Mutations in a nanobody modelled against a TPR repeat protein

The target is a TPR repeat protein from an uncultured bacterium.

Target sequence: MKMTINLRKVLFFLLTLCLIGSAYAQDTALKEAEVAYTKEDYAKAIELYEGILKSNGESAAVYYNLGNTYYKAGKIAPAILNYERCLLLDPGDSDARFNLQMARQKTRAGW

Starting nanobody, numbered sequentially along the chain: QVQLQESGGGLVQAGGSLRLSCAVSGSTVSDYFMGWYRQAPGKQREFVASISIRGSTNYRDSVKGRFTISRDNAKNTVYLQMNSLKPEDTAVYYCNAEQLSLSSGSPARDYWGQGTQVTVSS

Modelled complex:
Amino acid sequence: MKMTINLRKVLFFLLTLCLIGSAYAQDTALKEAEVAYTKEDYAKAIELYEGILKSNGESAAVYYNLGNTYYKAGKIAPAILNYERCLLLDPGDSDARFNLQMARQKTRAGW
Amino acid sequence: QVQLQESGGGLVQAGGSLRLSCAVSGSTVSDYFMGWYRQAPGKQREFVASISIRGSTNYRDSVKGRFTISRDNAKNTVYLQMNSLKPEDTAVYYCNAEQLSLSSGSPARDYWGQGTQVTVSS
Repeated sequence: MKMTINLRKVLFFLLTLCLIGSAYAQDTALKEAEVAYTKEDYAKAIELYEGILKSNGESAAVYYNLGNTYYKAGKIAPAILNYERCLLLDPGDSDARFNLQMARQKTRAGW
Repeated sequence: QVQLQESGGGLVQAGGSLRLSCAVSGSTVSDYFMGWYRQAPGKQREFVASISIRGSTNYRDSVKGRFTISRDNAKNTVYLQMNSLKPEDTAVYYCNAEQLSLSSGSPARDYWGQGTQVTVSS
């Protein structure tokens, strides 16, 4: 008996496996960034979040986390920029809006 | 529910020392990024010192070497030891507690005390 392989179905299966692998890699990178943030390794967390944006495209959630990370690192101008980018993608994010106001107030306080 | 109460302010001569306390109730002090800010009459509130959840400290340049922030988890209290005080250190000093959650849907938490007056006479 000769098994007939449909090339289109094989390509679809391989593409599905690649998409699953890519989602798994992104989830791992997000968790690594969260661990770095929790350890106050903000340079590493920034690197990881920016890498996710570069490889996976813009994300309001990643911009929010990157804003928080810059804020905690004391880099208030980049924090503001990332919160503003978050709000461009998700204008209804009240957490980003609140944190943006906190960051602006910190600029005035001489951080 | 979370409350911050400052104490330890007062009148002191230039060159003197004071120790400010910030007692935290309704939550655990080590869960927060803690800071001290000050505001003189007619001026904007300004950053003085901070201590992170893991204990890293940061200071305004003009107070480095003179002021020390510390935390006592057993007493749920943050301190600001102020040495070599100058008249320009005169202000109301505020304690701040903040917590910025990652994108888990939790809002930022930002709490302030009522302030304690520090007056440094020349």

Every structure and outcome here is a computed prediction, with nothing measured in a laboratory.

The first variant changes L to Y at position 100 in CDR3, where the leucine rests against target N68 and Y71. By the model, it is less likely to bind than its parent, the starting design. No reliable pose emerges, perhaps because the rigid aromatic ring is too bulky here.

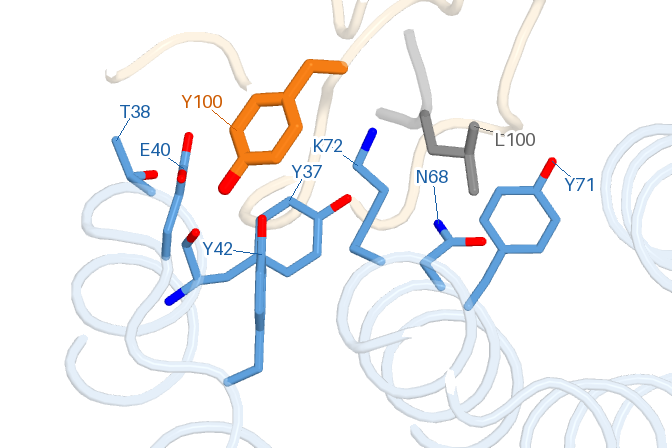
L to Y at position 100, overlaid on the parent's pose near target Y37, N68, Y71 and K72, with the old side chain gray, the new one orange and target residues blue. Each close-up shows one of several predicted models, with close polar atoms joined by dashes; the text counts only contacts that most of the models share.

P to G at position 107 alters a CDR3 residue that only grazes target D95. Binding becomes less likely, and the model cannot place the nanobody with confidence. The proline may matter more for restraining the loop than for its contact.

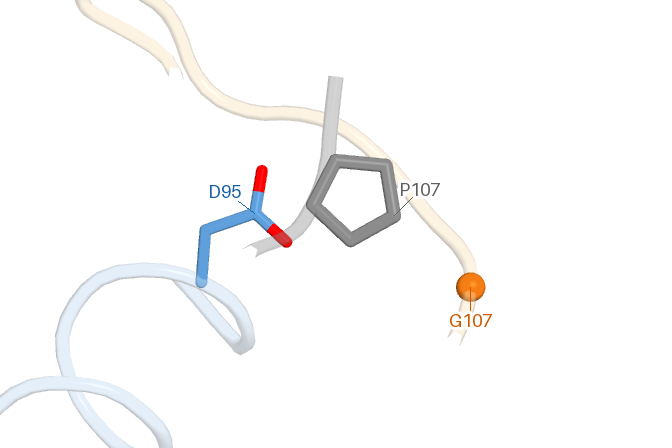
P to G at position 107, overlaid on the parent's pose beside target D95.

In CDR3, D to L at position 110 replaces an aspartate lying against target F98 and M102. The model rates this variant less likely to bind. Its pose is uncertain, although leucine would seem to suit such nonpolar neighbours; the contacts do not explain the loss.

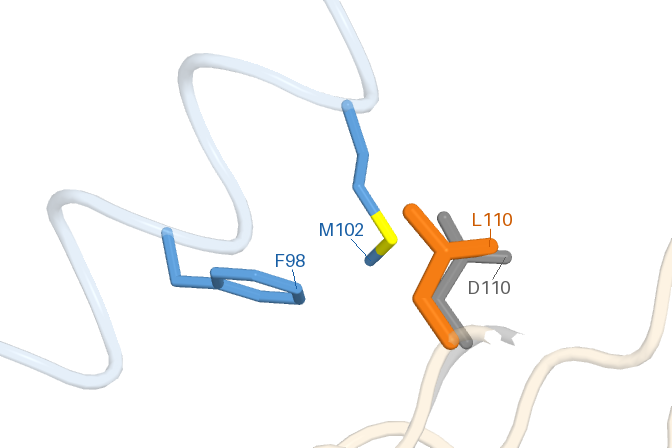
D to L at position 110, with target F98 and M102.

In CDR2, S to N at position 52 removes a hydroxyl that hydrogen-bonds to target E40. The predicted chance of binding falls, and no dependable pose remains. Asparagine can also donate a hydrogen bond, but its longer reach may misplace the donor.

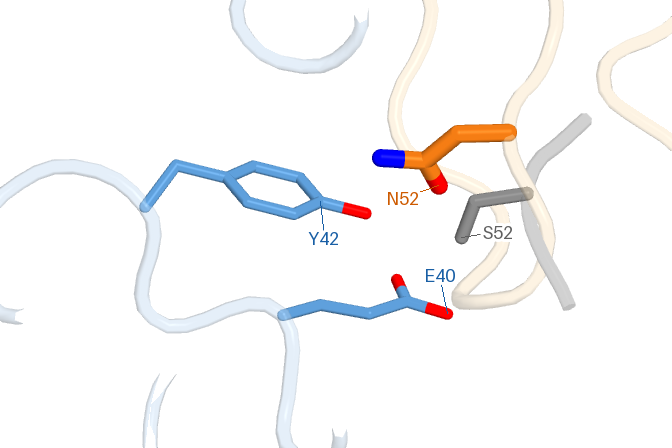
S to N at position 52, with target E40 and Y42.

S to T at position 56, also in CDR2, affects a residue at the fringe of target E40. The variant is about as likely to bind as the parent, which is retained. Threonine makes the same marginal contact, suggesting that its extra methyl group has little to do.

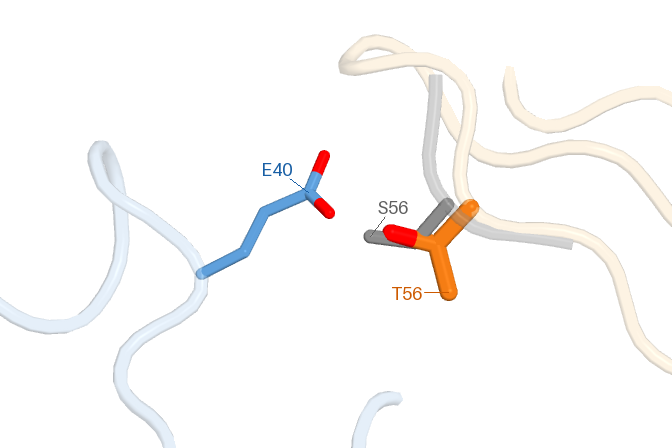
S to T at position 56, with target E40.

S to R at position 52 again replaces the serine bonded to target E40. Binding is less likely in the model, which finds no convincing arrangement. A positive charge could complement the glutamate, but both longer residues tried here suggest that fit matters more.

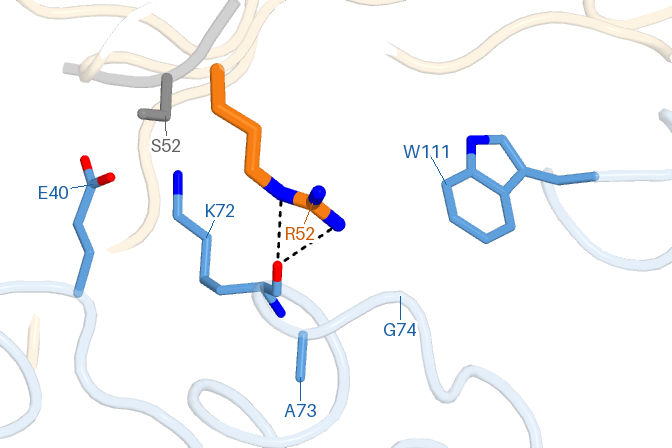
S to R at position 52, with target E40, K72 and W111.

N to F at position 58 changes a CDR2 residue that just brushes target W111. The model sees essentially no difference, and the parent stays. Phenylalanine forms no lasting contact with the target, so this position appears peripheral.

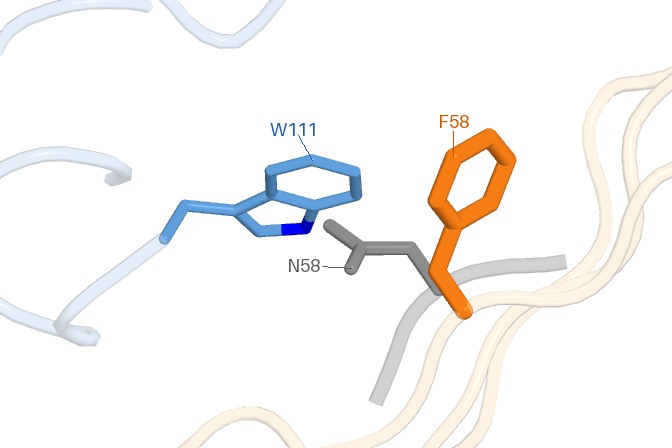
N to F at position 58, with target W111.

G to F at position 105 adds a ring where CDR3 lightly meets target D95. The result is less likely to bind, by the model, and has no trustworthy pose. The loop may need glycine's backbone freedom or lack room for the ring.

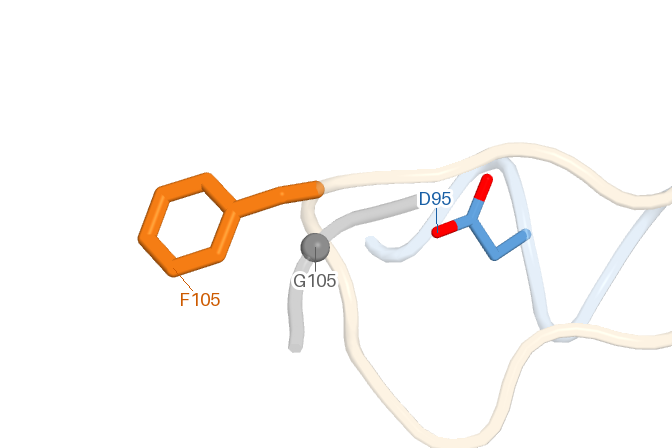
G to F at position 105, with target D95.

S to Y at position 50 enlarges a CDR2 residue that sits against target W111. Binding is predicted to be about as likely as before, and the mutation is not kept. Tyrosine contacts the same tryptophan, so the extra bulk seems tolerated but unrewarded.

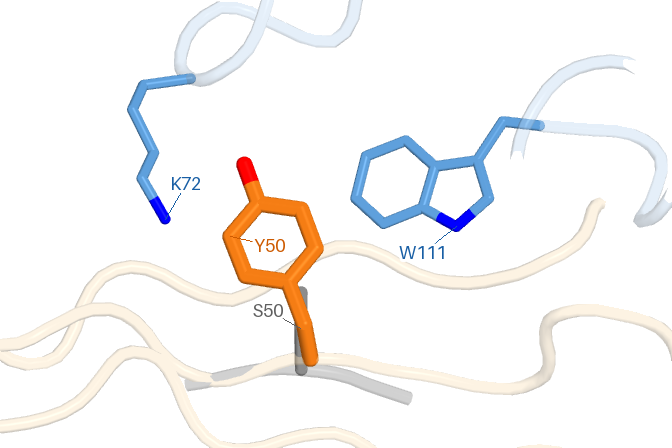
S to Y at position 50, with target K72 and W111.

S to P at position 101 replaces a CDR3 serine whose backbone hydrogen-bonds to target N68. The model finds this variant far more likely to bind, and it becomes the parent. The N68 bond persists, while binder S104 gains a hydrogen bond to target D93, and the backbones of binder G105 and S106 bond to target D95. Proline probably holds the loop in a shape that suits the target.

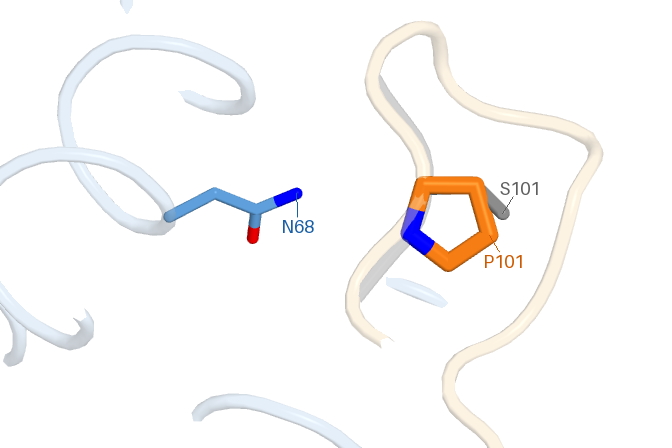
S to P at position 101, with target N68.

On this parent, A to P at position 108 changes a CDR3 alanine that touches target F98. The predicted likelihood of binding rises again, making this double mutant the new parent. Proline contacts target D95, F98 and N99, and binder S103 now meets target Y64, although the recently gained bonds to D93 and D95 disappear. Broader packing and a stiffer loop may outweigh them.

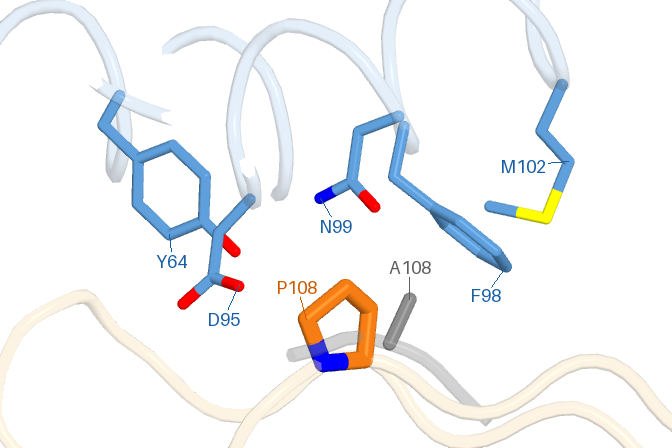
A to P at position 108, with target Y64, D95, F98, N99 and M102.

L to N at position 100 replaces a leucine that now lies against target Y71, K72 and M102, its backbone bonded to target Y37. By the model, binding is far less likely. No reliable pose is found; a short, polar amide is probably a poor match for this largely nonpolar contact.

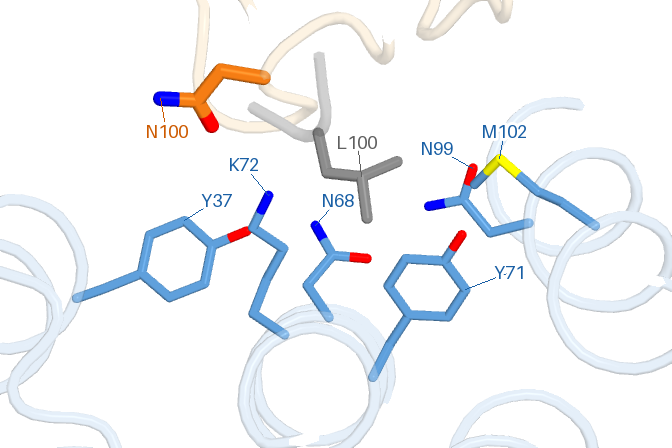
L to N at position 100, overlaid on the parent's pose near target Y37, Y71, K72 and M102.

P to M at position 108 removes the ring seated on target D95, F98 and N99. The modelled chance of binding drops sharply. Methionine reaches target Y71, F98, N99 and M102, and binder residues 105 to 107 engage target D95. However, binder L100 loses target M102, while binder S103 loses its packing on target Y64 and its backbone bond to N65. The long, flexible side chain apparently disturbs more valuable contacts than it creates.

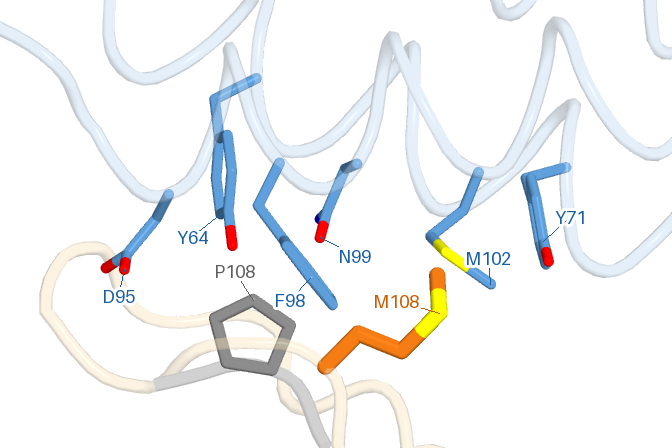
P to M at position 108, with target Y71, F98, N99 and M102.

S to G at position 52 strips away the side chain bonded to target E40. This variant is predicted to be less likely to bind. Glycine scarcely reaches E40 and binder F33 leaves target W111, though binder E98 gains a salt bridge to target K72. Together with the asparagine and arginine results, this suggests a need for a short hydrogen-bond donor.

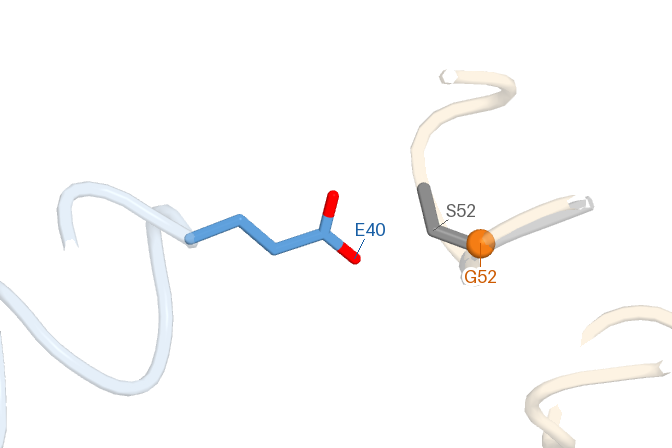
S to G at position 52, with target E40.

P to V at position 101 exchanges the proline whose backbone bonds to target N68. The model judges binding much less likely and settles on no clear pose. Valine is similarly sized and nonpolar, so proline's advantage probably lies in its backbone constraint.

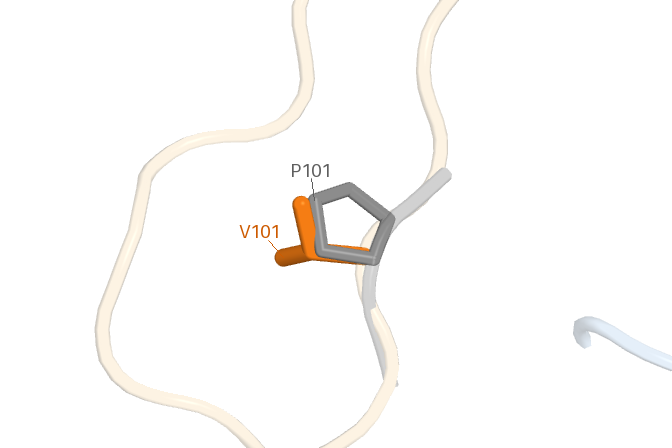
P to V at position 101, with no target residue close enough to be drawn.

I to V at position 53 shortens a CDR2 residue that bonds to target E40 through its backbone. The predicted likelihood of binding hardly moves, and the parent is unchanged. Valine preserves the bond, as expected for a contact that does not involve the side chain.

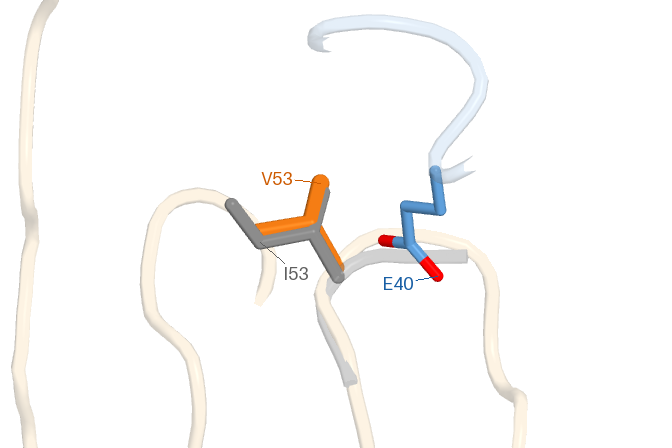
I to V at position 53, with target E40.

S to L at position 103 replaces a CDR3 serine that nestles against target A61 and Y64 and hydrogen-bonds to N65 through both backbone and side chain. Binding becomes far less likely in the model. The pose is unresolved; leucine lacks the hydroxyl and may crowd the site.

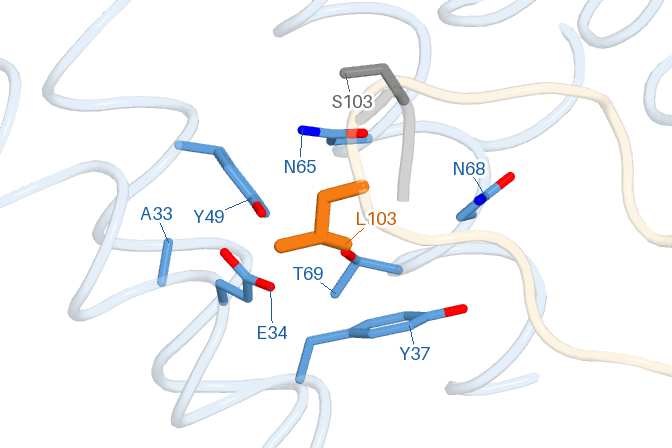
S to L at position 103, overlaid on the parent's pose near target E34, Y37, Y49 and N65.

L to M at position 100 alters the side chain lying on target Y71, K72 and M102. The model rates variant and parent about equally likely to bind, so leucine stays. Methionine keeps the backbone bond to target Y37 and contacts N68, Y71, N99 and M102. Unlike tyrosine or asparagine, it offers a flexible nonpolar chain, which seems sufficient.

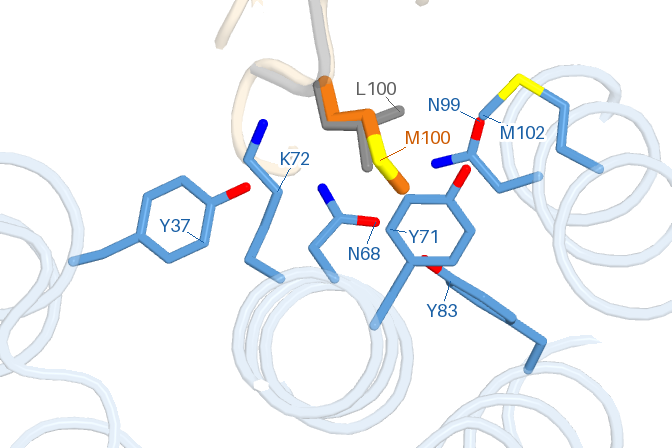
L to M at position 100, with target Y37, N68, Y71, N99 and M102.

S to I at position 103 again replaces the serine that touches target A61 and Y64 and bonds to N65. This variant is far less likely to bind, by the model, and cannot be placed reliably. As with leucine, added bulk and the missing hydroxyl are both plausible causes, which these variants cannot separate.

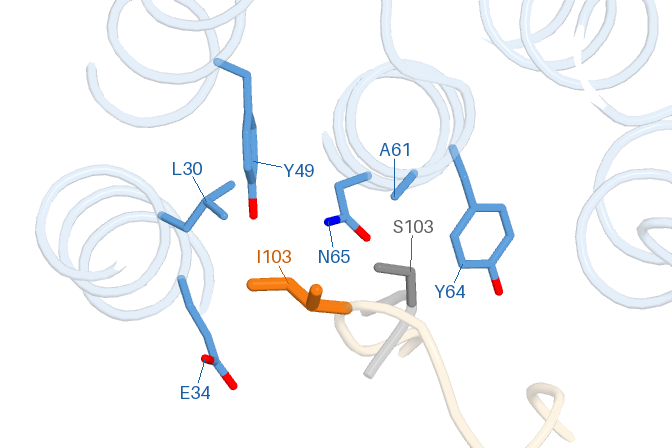
S to I at position 103, with target Y49, A61, Y64 and N65.

The best design carries S to P at position 101 and A to P at position 108. It has a confidently predicted interface and, by the model, is far more likely to bind than the starting nanobody.

Final sequence: QVQLQESGGGLVQAGGSLRLSCAVSGSTVSDYFMGWYRQAPGKQREFVASISIRGSTNYRDSVKGRFTISRDNAKNTVYLQMNSLKPEDTAVYYCNAEQLPLSSGSPPRDYWGQGTQVTVSS

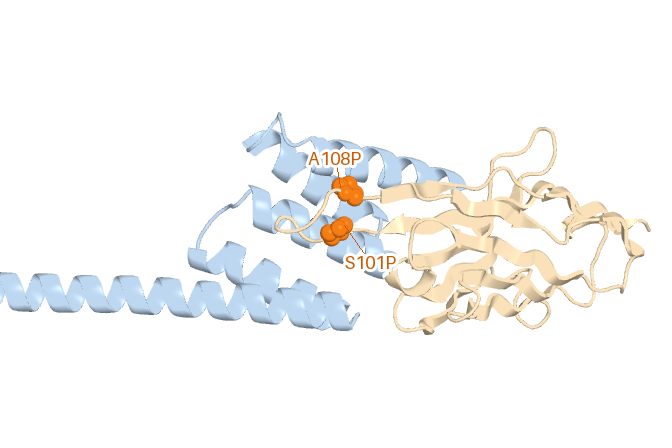
The final complex, with the target pale blue, the binder pale orange and the mutated side chains as orange spheres.

Against this target, the predictions favor a CDR3 shaped by prolines at 101 and 108, as well as the original P107. Position 100 suits leucine or methionine against target Y71 and M102. Serine is preferred at 103, bonded to target N65, and at 52 in CDR2, bonded to target E40. Binder G105 and D110 are also best retained, the latter against target F98 and M102.

Other modelled contacts were never tested by mutation. Binder E98 pairs with target Y71 and K106, binder L102 lies on target E34, Y37 and N65, and binder R54 meets target K39 and E40. The binder's aromatic F33, Y37 and F47 surround target A109 and W111.

The substitutions tried at binder positions 50, 53, 56 and 58 make little predicted difference. The predictions argue against replacing the prolines, enlarging residues 52, 103 or 105, removing the hydroxyl at 52, and putting an aromatic or short polar side chain at 100.